# Designing a minibinder against a bacterial replication protein

How can a small protein cover greasy side chains that lie among charged ones, while also pairing with a stretch of backbone? That is the chemical problem posed by this site on a replication protein from unclassified Gammaproteobacteria. All structures and binding effects here come from prediction, and none has been measured.

Target sequence, possibly a single domain: MSRKSSRKFAKVYPNVWKSEKMRNVGASAKLLAMYFLTSPSYCMVGIYEQPKELIRKHTGLSHEGLDQAFSELIRVGFVRYDDATEVVWVVDMAVSQVSDGRLSESQEKGVLNELARLSIECQFPFVEEFIQHYKTRYPFLPCDAEELCFV

Starting binder, 92 residues: GKEFFKNLSEEQLKEFYRKLLKVHDKYGYDKVTIKLRIKRDKEEGRADLHVHIIPGPGTSEEEKKKIFEDFKKAIEEFEKKHGVDIEELELN

In silico complex, binder last:
């Protein structure tokens, strides 16, 4: 069961516009990226349920416009999407939400707890990929998704 | 000690996780760490599960005993309800 968001705002740092990924995508992809970064379903891990129909309703993008925007964001590695579960992984969410890309001890524990919830309760994809993507940067992560914990 | 292989459905795994969370919440954040080792068989939709309950540093022997008793009771209730055996707890 997806967690309901209680957030009234989301942080988007100005340096997002300086990133190579944002410079290499068109306007609709930029809109889509901002939509993901400000989603009410926010979590620091960046893995959450996101039906494409709802994206189109919220952003006003056409079916074709959304397909093109997604294709661009996937190409540059900003997002991944699983059509069967309608789950998105905003790949750089964990680093884009903090000023220097470092996590506090409390945030590290939150990441571990969220990964366990996503894998076990939600049964969402991308947990293994998240761990492999970030394991060098974040030594607190387990070696793989077979070993999960919560604190 | 005893070791049990568990062949859980994804729904049973989810229910077990929620049951462990309920016990964990009695002790509050950062007081008990629960490690789960899960081997999923995607073709059959089943999973084997190992559970390790780890009281935080500085926990008294009396408090450790109460923690382990609470988790053991919850695990036994789950096993009885579903007619399954869970892997042996690693208790300190």
């Amino acid at each position: 069961m997806s967690r309901k968001s209680s957030r009234k705002f989301a942080k988007v740092y100005p340096n997002v516009w300086k990133s190579e990924k944002m410079r290499n995508v068109g306007a609709s992809a930029k809109l889509l990226a901002m939509y993901f970064l400000t989603s009410p379903s926010y979590c620091m891990v960046g893995i959450y349920e996101q039906p494409k129909e709802l994206i189109r309703k919220h952003t006003g993008l056409s079916h074709e416009g959304l397909d093109q925007a997604f294709s661009e964001l996937i190409r540059v590695g900003f997002v991944r999407y699983d059509d069967a579960t309608e789950v998105v992984w905003v790949v750089d969410m964990a680093v884009s939400q903090v000023s220097d890309g470092r996590l506090s001890e409390s945030q590290e524990k939150g990441v571990l707890n969220e990964l366990a919830r996503l894998s076990i309760e939600c049964q969402f994809p991308f947990v293994e990929e998240f761990i492999q993507h970030y394991k060098t940067r974040y030594p607190f992560l387990p070696c793989d998704a077979e070993e999960l914990c919560f604190v | 000690g005893k070791e049990f292989f568990k062949n859980l459905s994804e729904e049973q795994l989810k229910e077990f996780y929620r049951k462990l969370l309920k016990v964990h919440d009695k002790y509050g954040y950062d007081k008990v760490t629960i490690k789960l080792r899960i081997k999923r068989d995607k073709e059959e939709g089943r999973a084997d599960l190992h559970v390790h309950i780890i009281p935080g540093p500085g926990t008294s022997e009396e408090e450790k005993k109460k923690i382990f008793e609470d988790f053991k009771k919850a695990i036994e209730e789950f096993e009885k309800k579903h007619g399954v055996d869970i892997e042996e707890l690693e208790l300190n």

The binder's first helix lies against the target's A116, I120, E121 and F150. Its second strand forms backbone hydrogen bonds with the target's E146, L148 and F150, and a loop between these elements reaches the target's K109. Each variant mutates the incumbent, the best binder so far, and is compared with it.

## The binder's helix and sheet

Problem: Binder L13 grazes target I120, Y17 rests on target A116, I120, E121 and F150, D30 forms a salt bridge with target K109, and L36 meets target L148 and F150. What follows from L to M at position 13, Y to R at 17, D to F at 30 and L to V at 36?

Solution: Computed binding goes down sharply, and the binder cannot be placed reliably. Trading a broad aromatic contact for a charge may contribute, but the mutations cannot be judged separately.

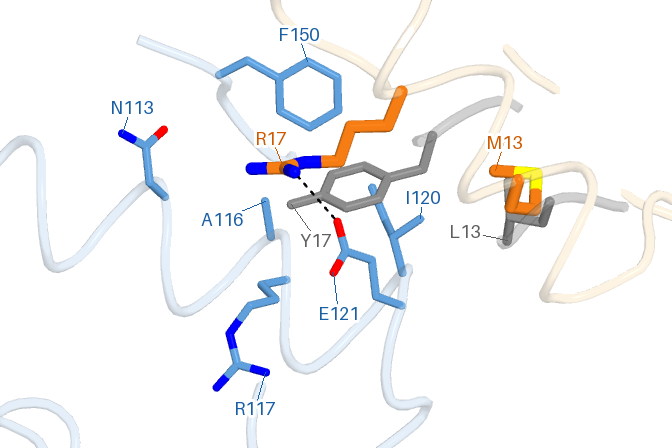
Y to R at 17 and L to M at 13 near target A116, I120, E121 and F150, with old side chains gray, new ones orange and target residues blue. The close-ups each come from a single predicted structure, whose polar contacts are dashed; the text goes by what most predictions agree on, which may be fewer bonds.

Problem: Binder R18 forms a salt bridge with target E121, H24 touches target F150 and V151, I34 lies against target F150, and K39 against target E146. What happens with R to E at position 18, H to Y at 24, I to L at 34 and K to R at 39?

Solution: Computed binding goes far down. Binder Y24 hydrogen-bonds to the target's V151 backbone, but E18 loses the salt bridge, L34 keeps only its backbone bond, and R39 scarcely reaches target E146. Contacts with target K109, A116 and Q123 also loosen. The losses probably add up.

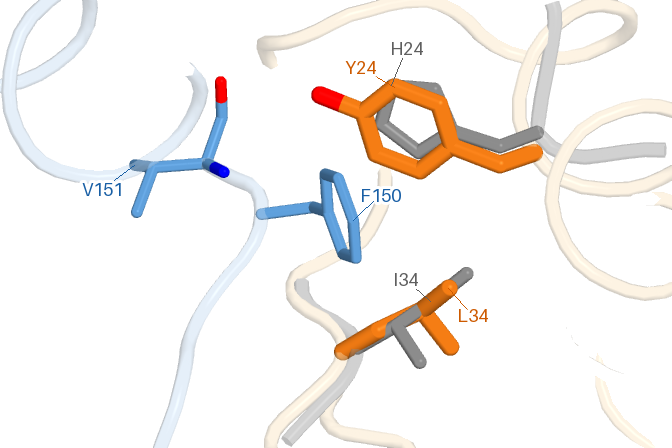
I to L at 34 and H to Y at 24 beside target F150 and V151.

Problem: Binder H52, on the third strand, has no lasting contact with the target. Does H to E at position 52 matter?

Solution: Computed binding holds roughly level. The glutamate also stays clear of the target, which likely explains the tolerance, although small contacts with target Q123 and C149 lapse elsewhere. The starting design remains the incumbent.

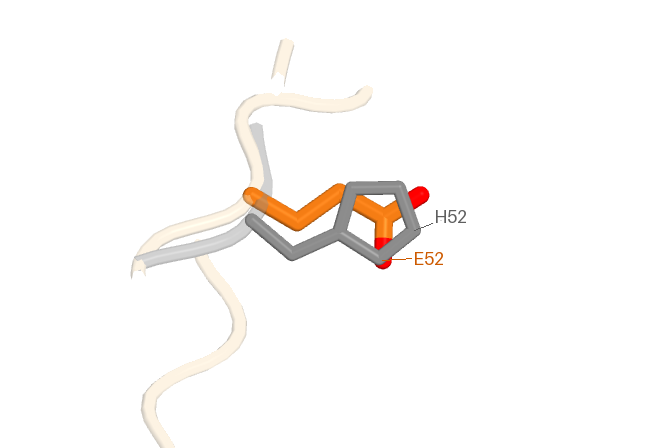
H to E at 52, with no target residue close enough to draw.

## The pairing strand and its surroundings

Problem: Binder R37 only brushes target E146. What does R to E at position 37 do?

Solution: This single mutation sends computed binding steeply down, leaving no trustworthy placement. So faint a contact does not explain the drop. One possibility is that the new negative charge repels the target's E146 and E147.

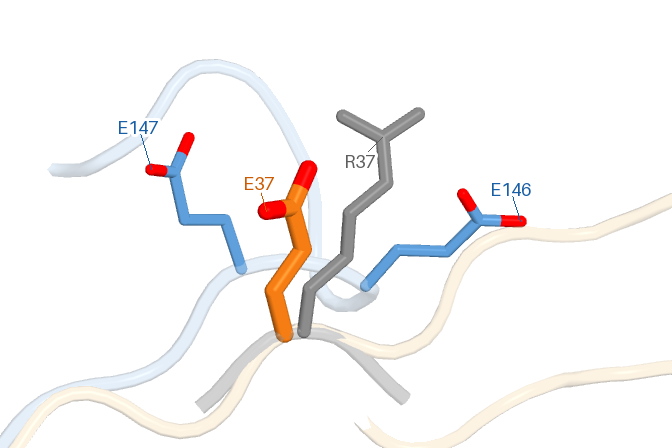
R to E at 37, overlaid on the earlier pose, near target E146 and E147.

Problem: Binder E11 sits on the first helix without engaging the target. What about E to D at position 11?

Solution: There is little change in computed binding, and the incumbent stays. Aspartate keeps the charge and likewise makes no contact, so the interface presumably has little to respond to.

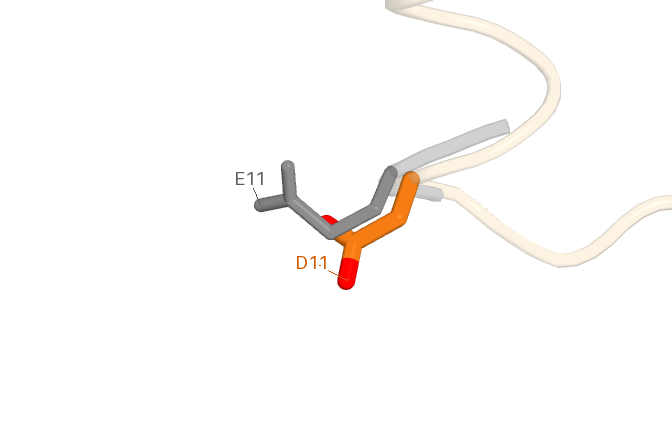
E to D at 11, too far from the target for any of its residues to appear.

Problem: Binder K14 touches target E121, Y17 spans target A116, I120, E121 and F150, D30 pairs with target K109, and R40 hydrogen-bonds to target S119. How does a variant fare with K to R at position 14, Y to E at 17, D to L at 30 and R to T at 40?

Solution: Computed binding goes down a long way, and the arrangement becomes uncertain. Glutamate would suit neither the target's greasy patch nor its E121, and threonine may be too short to reach target S119. Neither explanation is tested alone.

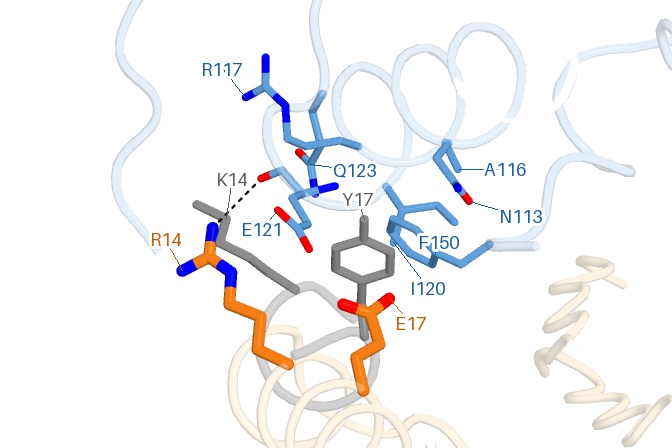
Y to E at 17 and K to R at 14 near target I120, E121, Q123 and F150.

Problem: Binder K35 leans on target C149. What is the effect of K to M at position 35?

Solution: Computed binding stays about where it was, so the mutation is not kept. Methionine touches target C149 and also E147, while binder D30 fits less closely against target K109. A long side chain seems to serve here with or without a charge.

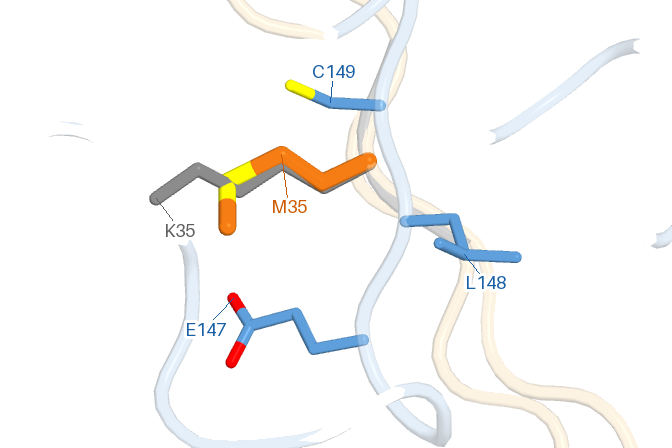
K to M at 35 beside target E147, L148 and C149.

Problem: Binder L36 bonds through its backbone to target L148 and presses against target F150. What comes of L to E at position 36?

Solution: Down goes computed binding, by a wide margin, and no dependable complex emerges. Glutamate could make the same backbone bond, so the likely cause is replacing a well-fitted hydrophobic side chain with a charge that is costly to bury.

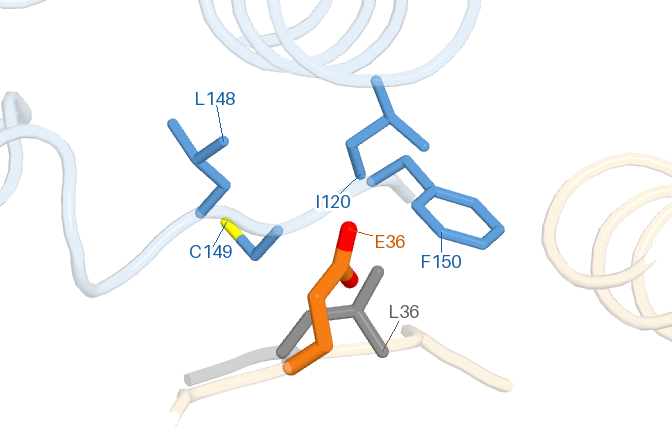
L to E at 36, overlaid on the earlier pose, near target I120, L148 and F150.

Problem: Binder H24 touches target F150 and V151, Y29 touches target K109 and V151, D30 pairs with target K109, and L36 meets target L148 and F150. What results from H to F at position 24, Y to F at 29, D to Y at 30 and L to N at 36?

Solution: Computed binding goes down heavily, with the binder's position unresolved. Losing leucine at 36 is a plausible cause, given the previous variant, though the added bulk at 24 or 30 may matter too.

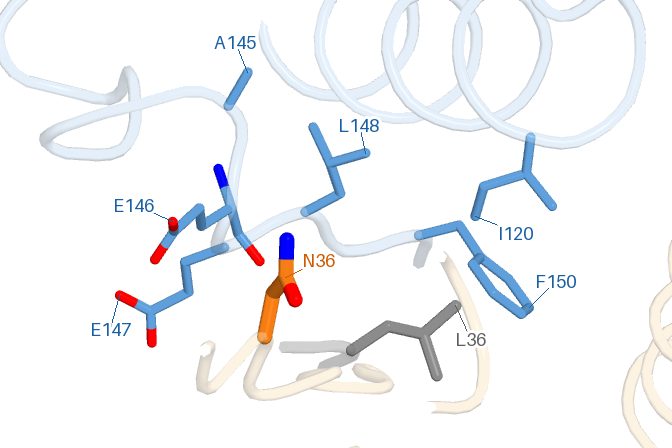
L to N at 36, overlaid on the earlier pose, near target I120, L148 and F150.

## Around the target's F150

Problem: Binder I34 contacts target F150 through both its side chain and a backbone hydrogen bond. What does I to V at position 34 bring?

Solution: Computed binding goes up, and this variant becomes the incumbent. Valine keeps both interactions, so they do not explain the gain. Perhaps a smaller side chain that still favors a strand lets the surfaces settle together more easily.

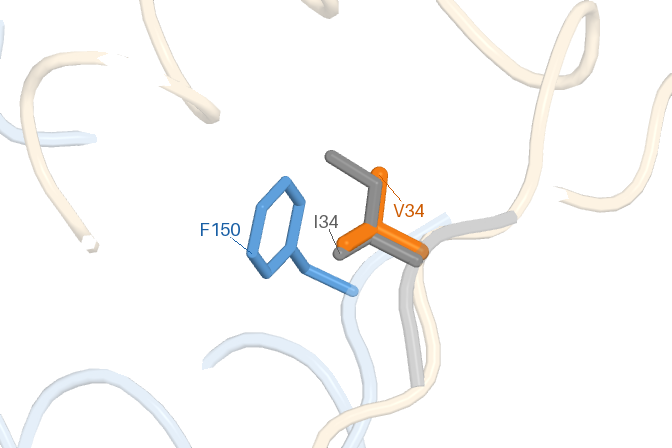
I to V at 34 against target F150.

Problem: In the new incumbent, L13 touches target I120, K14 touches target E121 and Q123, Y17 covers target A116, R117, I120, E121 and F150, and L20 skims target F150. What follows from L to Q at position 13, K to W at 14, Y to W at 17 and L to Y at 20?

Solution: The variant takes computed binding far down and yields no credible placement. The larger rings may crowd the helix face, and glutamine removes a hydrophobic contact, but their shares are unknown.

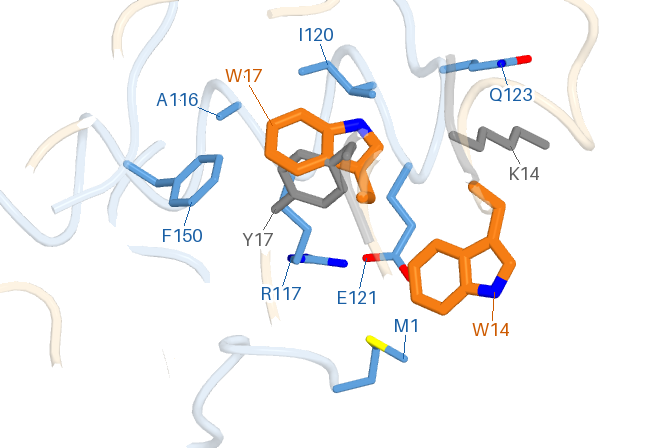
Y to W at 17 and K to W at 14, overlaid on the earlier pose, near target R117, I120, E121 and F150.

Problem: Binder H24 touches target F150 and V151 and now hydrogen-bonds to the latter's backbone. What happens with H to W at position 24?

Solution: Computed binding goes down markedly, and the binder's location is in doubt. Tryptophan is probably too large here, which would fit the drops in the variants carrying tyrosine or phenylalanine at this position.

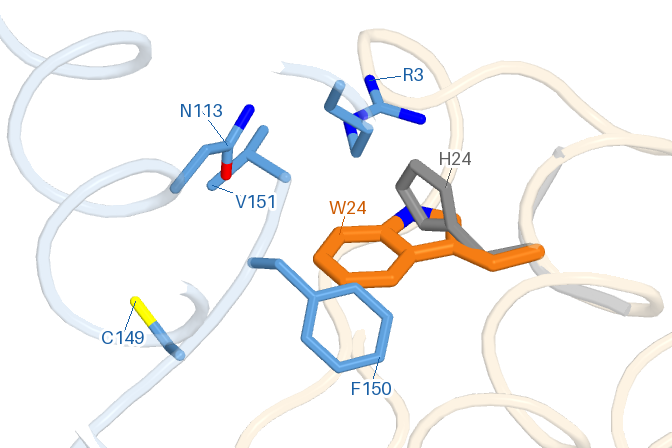
H to W at 24, overlaid on the earlier pose, near target R3, F150 and V151.

Problem: Binder L21, H24 and V34 all touch target F150, while L21 and D25 reach target R3, the latter through a salt bridge. How do L to V at position 21, H to W at 24, D to Y at 25 and V to Y at 34 fare together?

Solution: Computed binding goes well down, with no settled complex. Tryptophan at 24 causes a large drop by itself, so this says little about the other mutations.

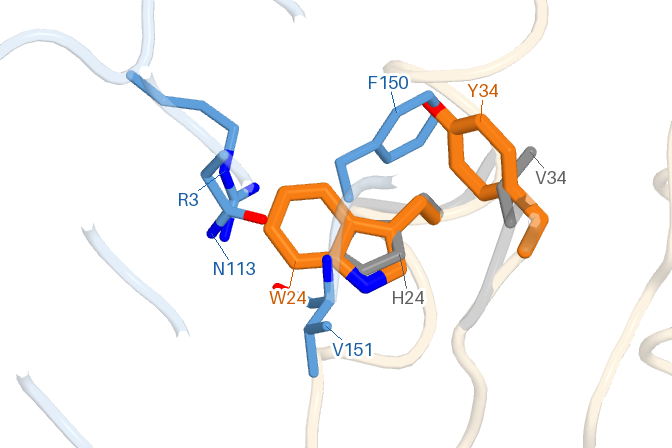
V to Y at 34 and H to W at 24, overlaid on the earlier pose, near target R3, F150 and V151.

## The loop and its neighbors

Problem: Binder Y29 lies against target K109. What is the result of Y to S at position 29?

Solution: Computed binding hardly moves, and the incumbent stands. Serine just grazes target V151, and binder H24 loses its hydrogen bond to that residue. Neither the ring nor that bond appears essential.

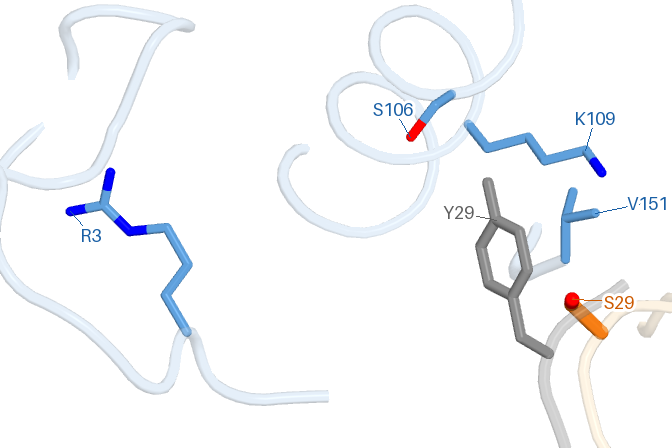
Y to S at 29 near target K109 and V151.

Problem: Binder L20 skims target F150, H24 touches target F150 and V151, D30 pairs with target K109, and I38 rests on target I120 with a backbone bond to target E146. What comes of L to M at position 20, H to N at 24, D to G at 30 and I to L at 38?

Solution: Computed binding goes up, and all four mutations join V34 in the new incumbent. Binder M20 now settles against target F150, L38 keeps its predecessor's contacts, and Y29 regains target V151. Binder N24 and G30 touch the target only lightly, so the salt bridge is gone. Better hydrophobic fit may outweigh the lost polar contacts, but no single mutation can take the credit.

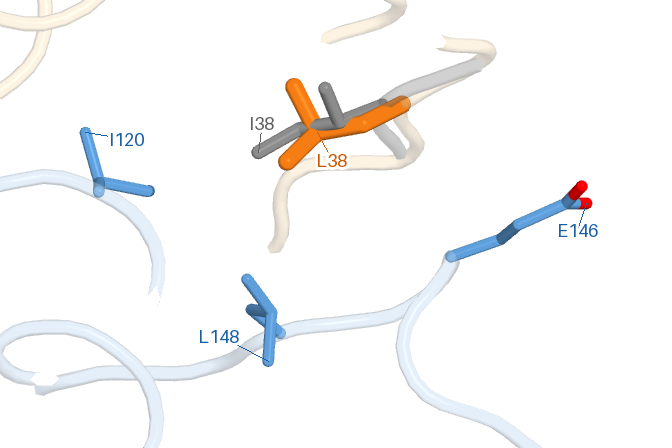
I to L at 38 near target I120, E146 and L148.

Problem: Binder Y29 touches target K109 and V151, which G30 only brushes, while V34 meets target F150 and L38 meets target I120 and E146. What about Y to T at position 29, G to D at 30, V to F at 34 and L to R at 38?

Solution: Computed binding goes down severely, and the placement is unreliable. Since serine at 29 and aspartate at 30 have been tolerated, suspicion falls on the bulk at 34 and the charge at 38.

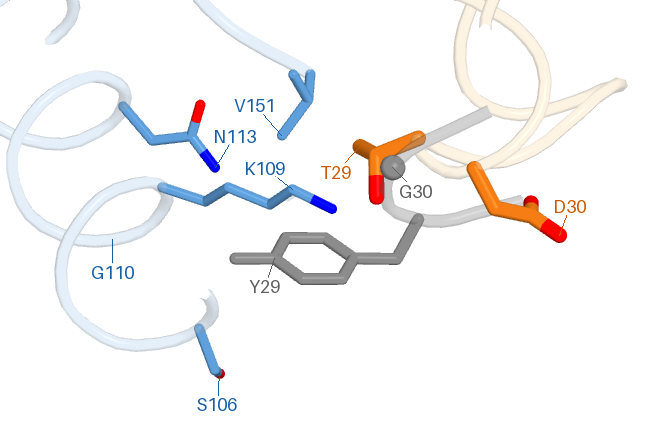
Y to T at 29 and G to D at 30, overlaid on the earlier pose, near target S106, K109 and V151.

Problem: Binder M20, V34 and L36 touch target F150, with L36 also bonded to target L148, and G30 brushes target K109 and V151. What follows from M to E at position 20, G to W at 30, V to T at 34 and L to K at 36?

Solution: Computed binding goes down greatly, with no convincing arrangement. Surrounding the target's F150 with polar and charged groups is a likely cause, though tryptophan in the loop may also interfere.

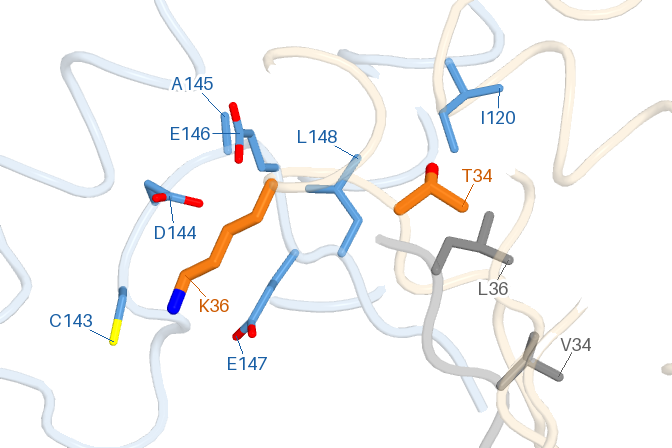
L to K at 36 and V to T at 34, overlaid on the earlier pose, near target I120, E146 and L148.

## The whole interface

The best design carries I to V at position 34, L to M at 20, H to N at 24, D to G at 30 and I to L at 38. Its computed binding is far above the start's, and its interface is predicted with confidence.

Final binder: GKEFFKNLSEEQLKEFYRKMLKVNDKYGYGKVTVKLRLKRDKEEGRADLHVHIIPGPGTSEEEKKKIFEDFKKAIEEFEKKHGVDIEELELN

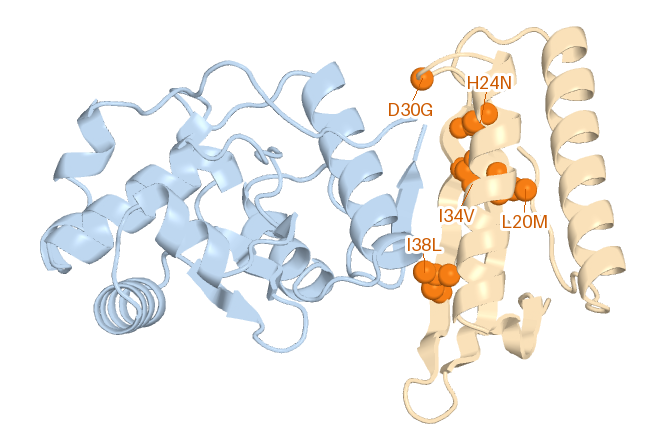
The final complex, with the target pale blue, the binder pale orange and side chains that differ from the start as orange spheres.

The predictions favor hydrophobic cover for the target's I120 and F150, supplied by binder L13, Y17, M20, L21, V34, L36 and L38, with positions 34, 36 and 38 also pairing with the target's backbone. The best evidence is for valine at 34 and leucine at 36. Every variant that replaces Y17 fares much worse, though always alongside other mutations.

At the rim, the favored design keeps binder R18 against target E121, R40 against target S119 and R37 near target E146. Positions 11, 29, 35 and 52 tolerate the changes tried, and the salt bridge from position 30 is dispensable in the final design. The predictions argue against glutamate at 36 or 37 and tryptophan at 24, and more tentatively against large rings at 34 or charges elsewhere in the hydrophobic patch.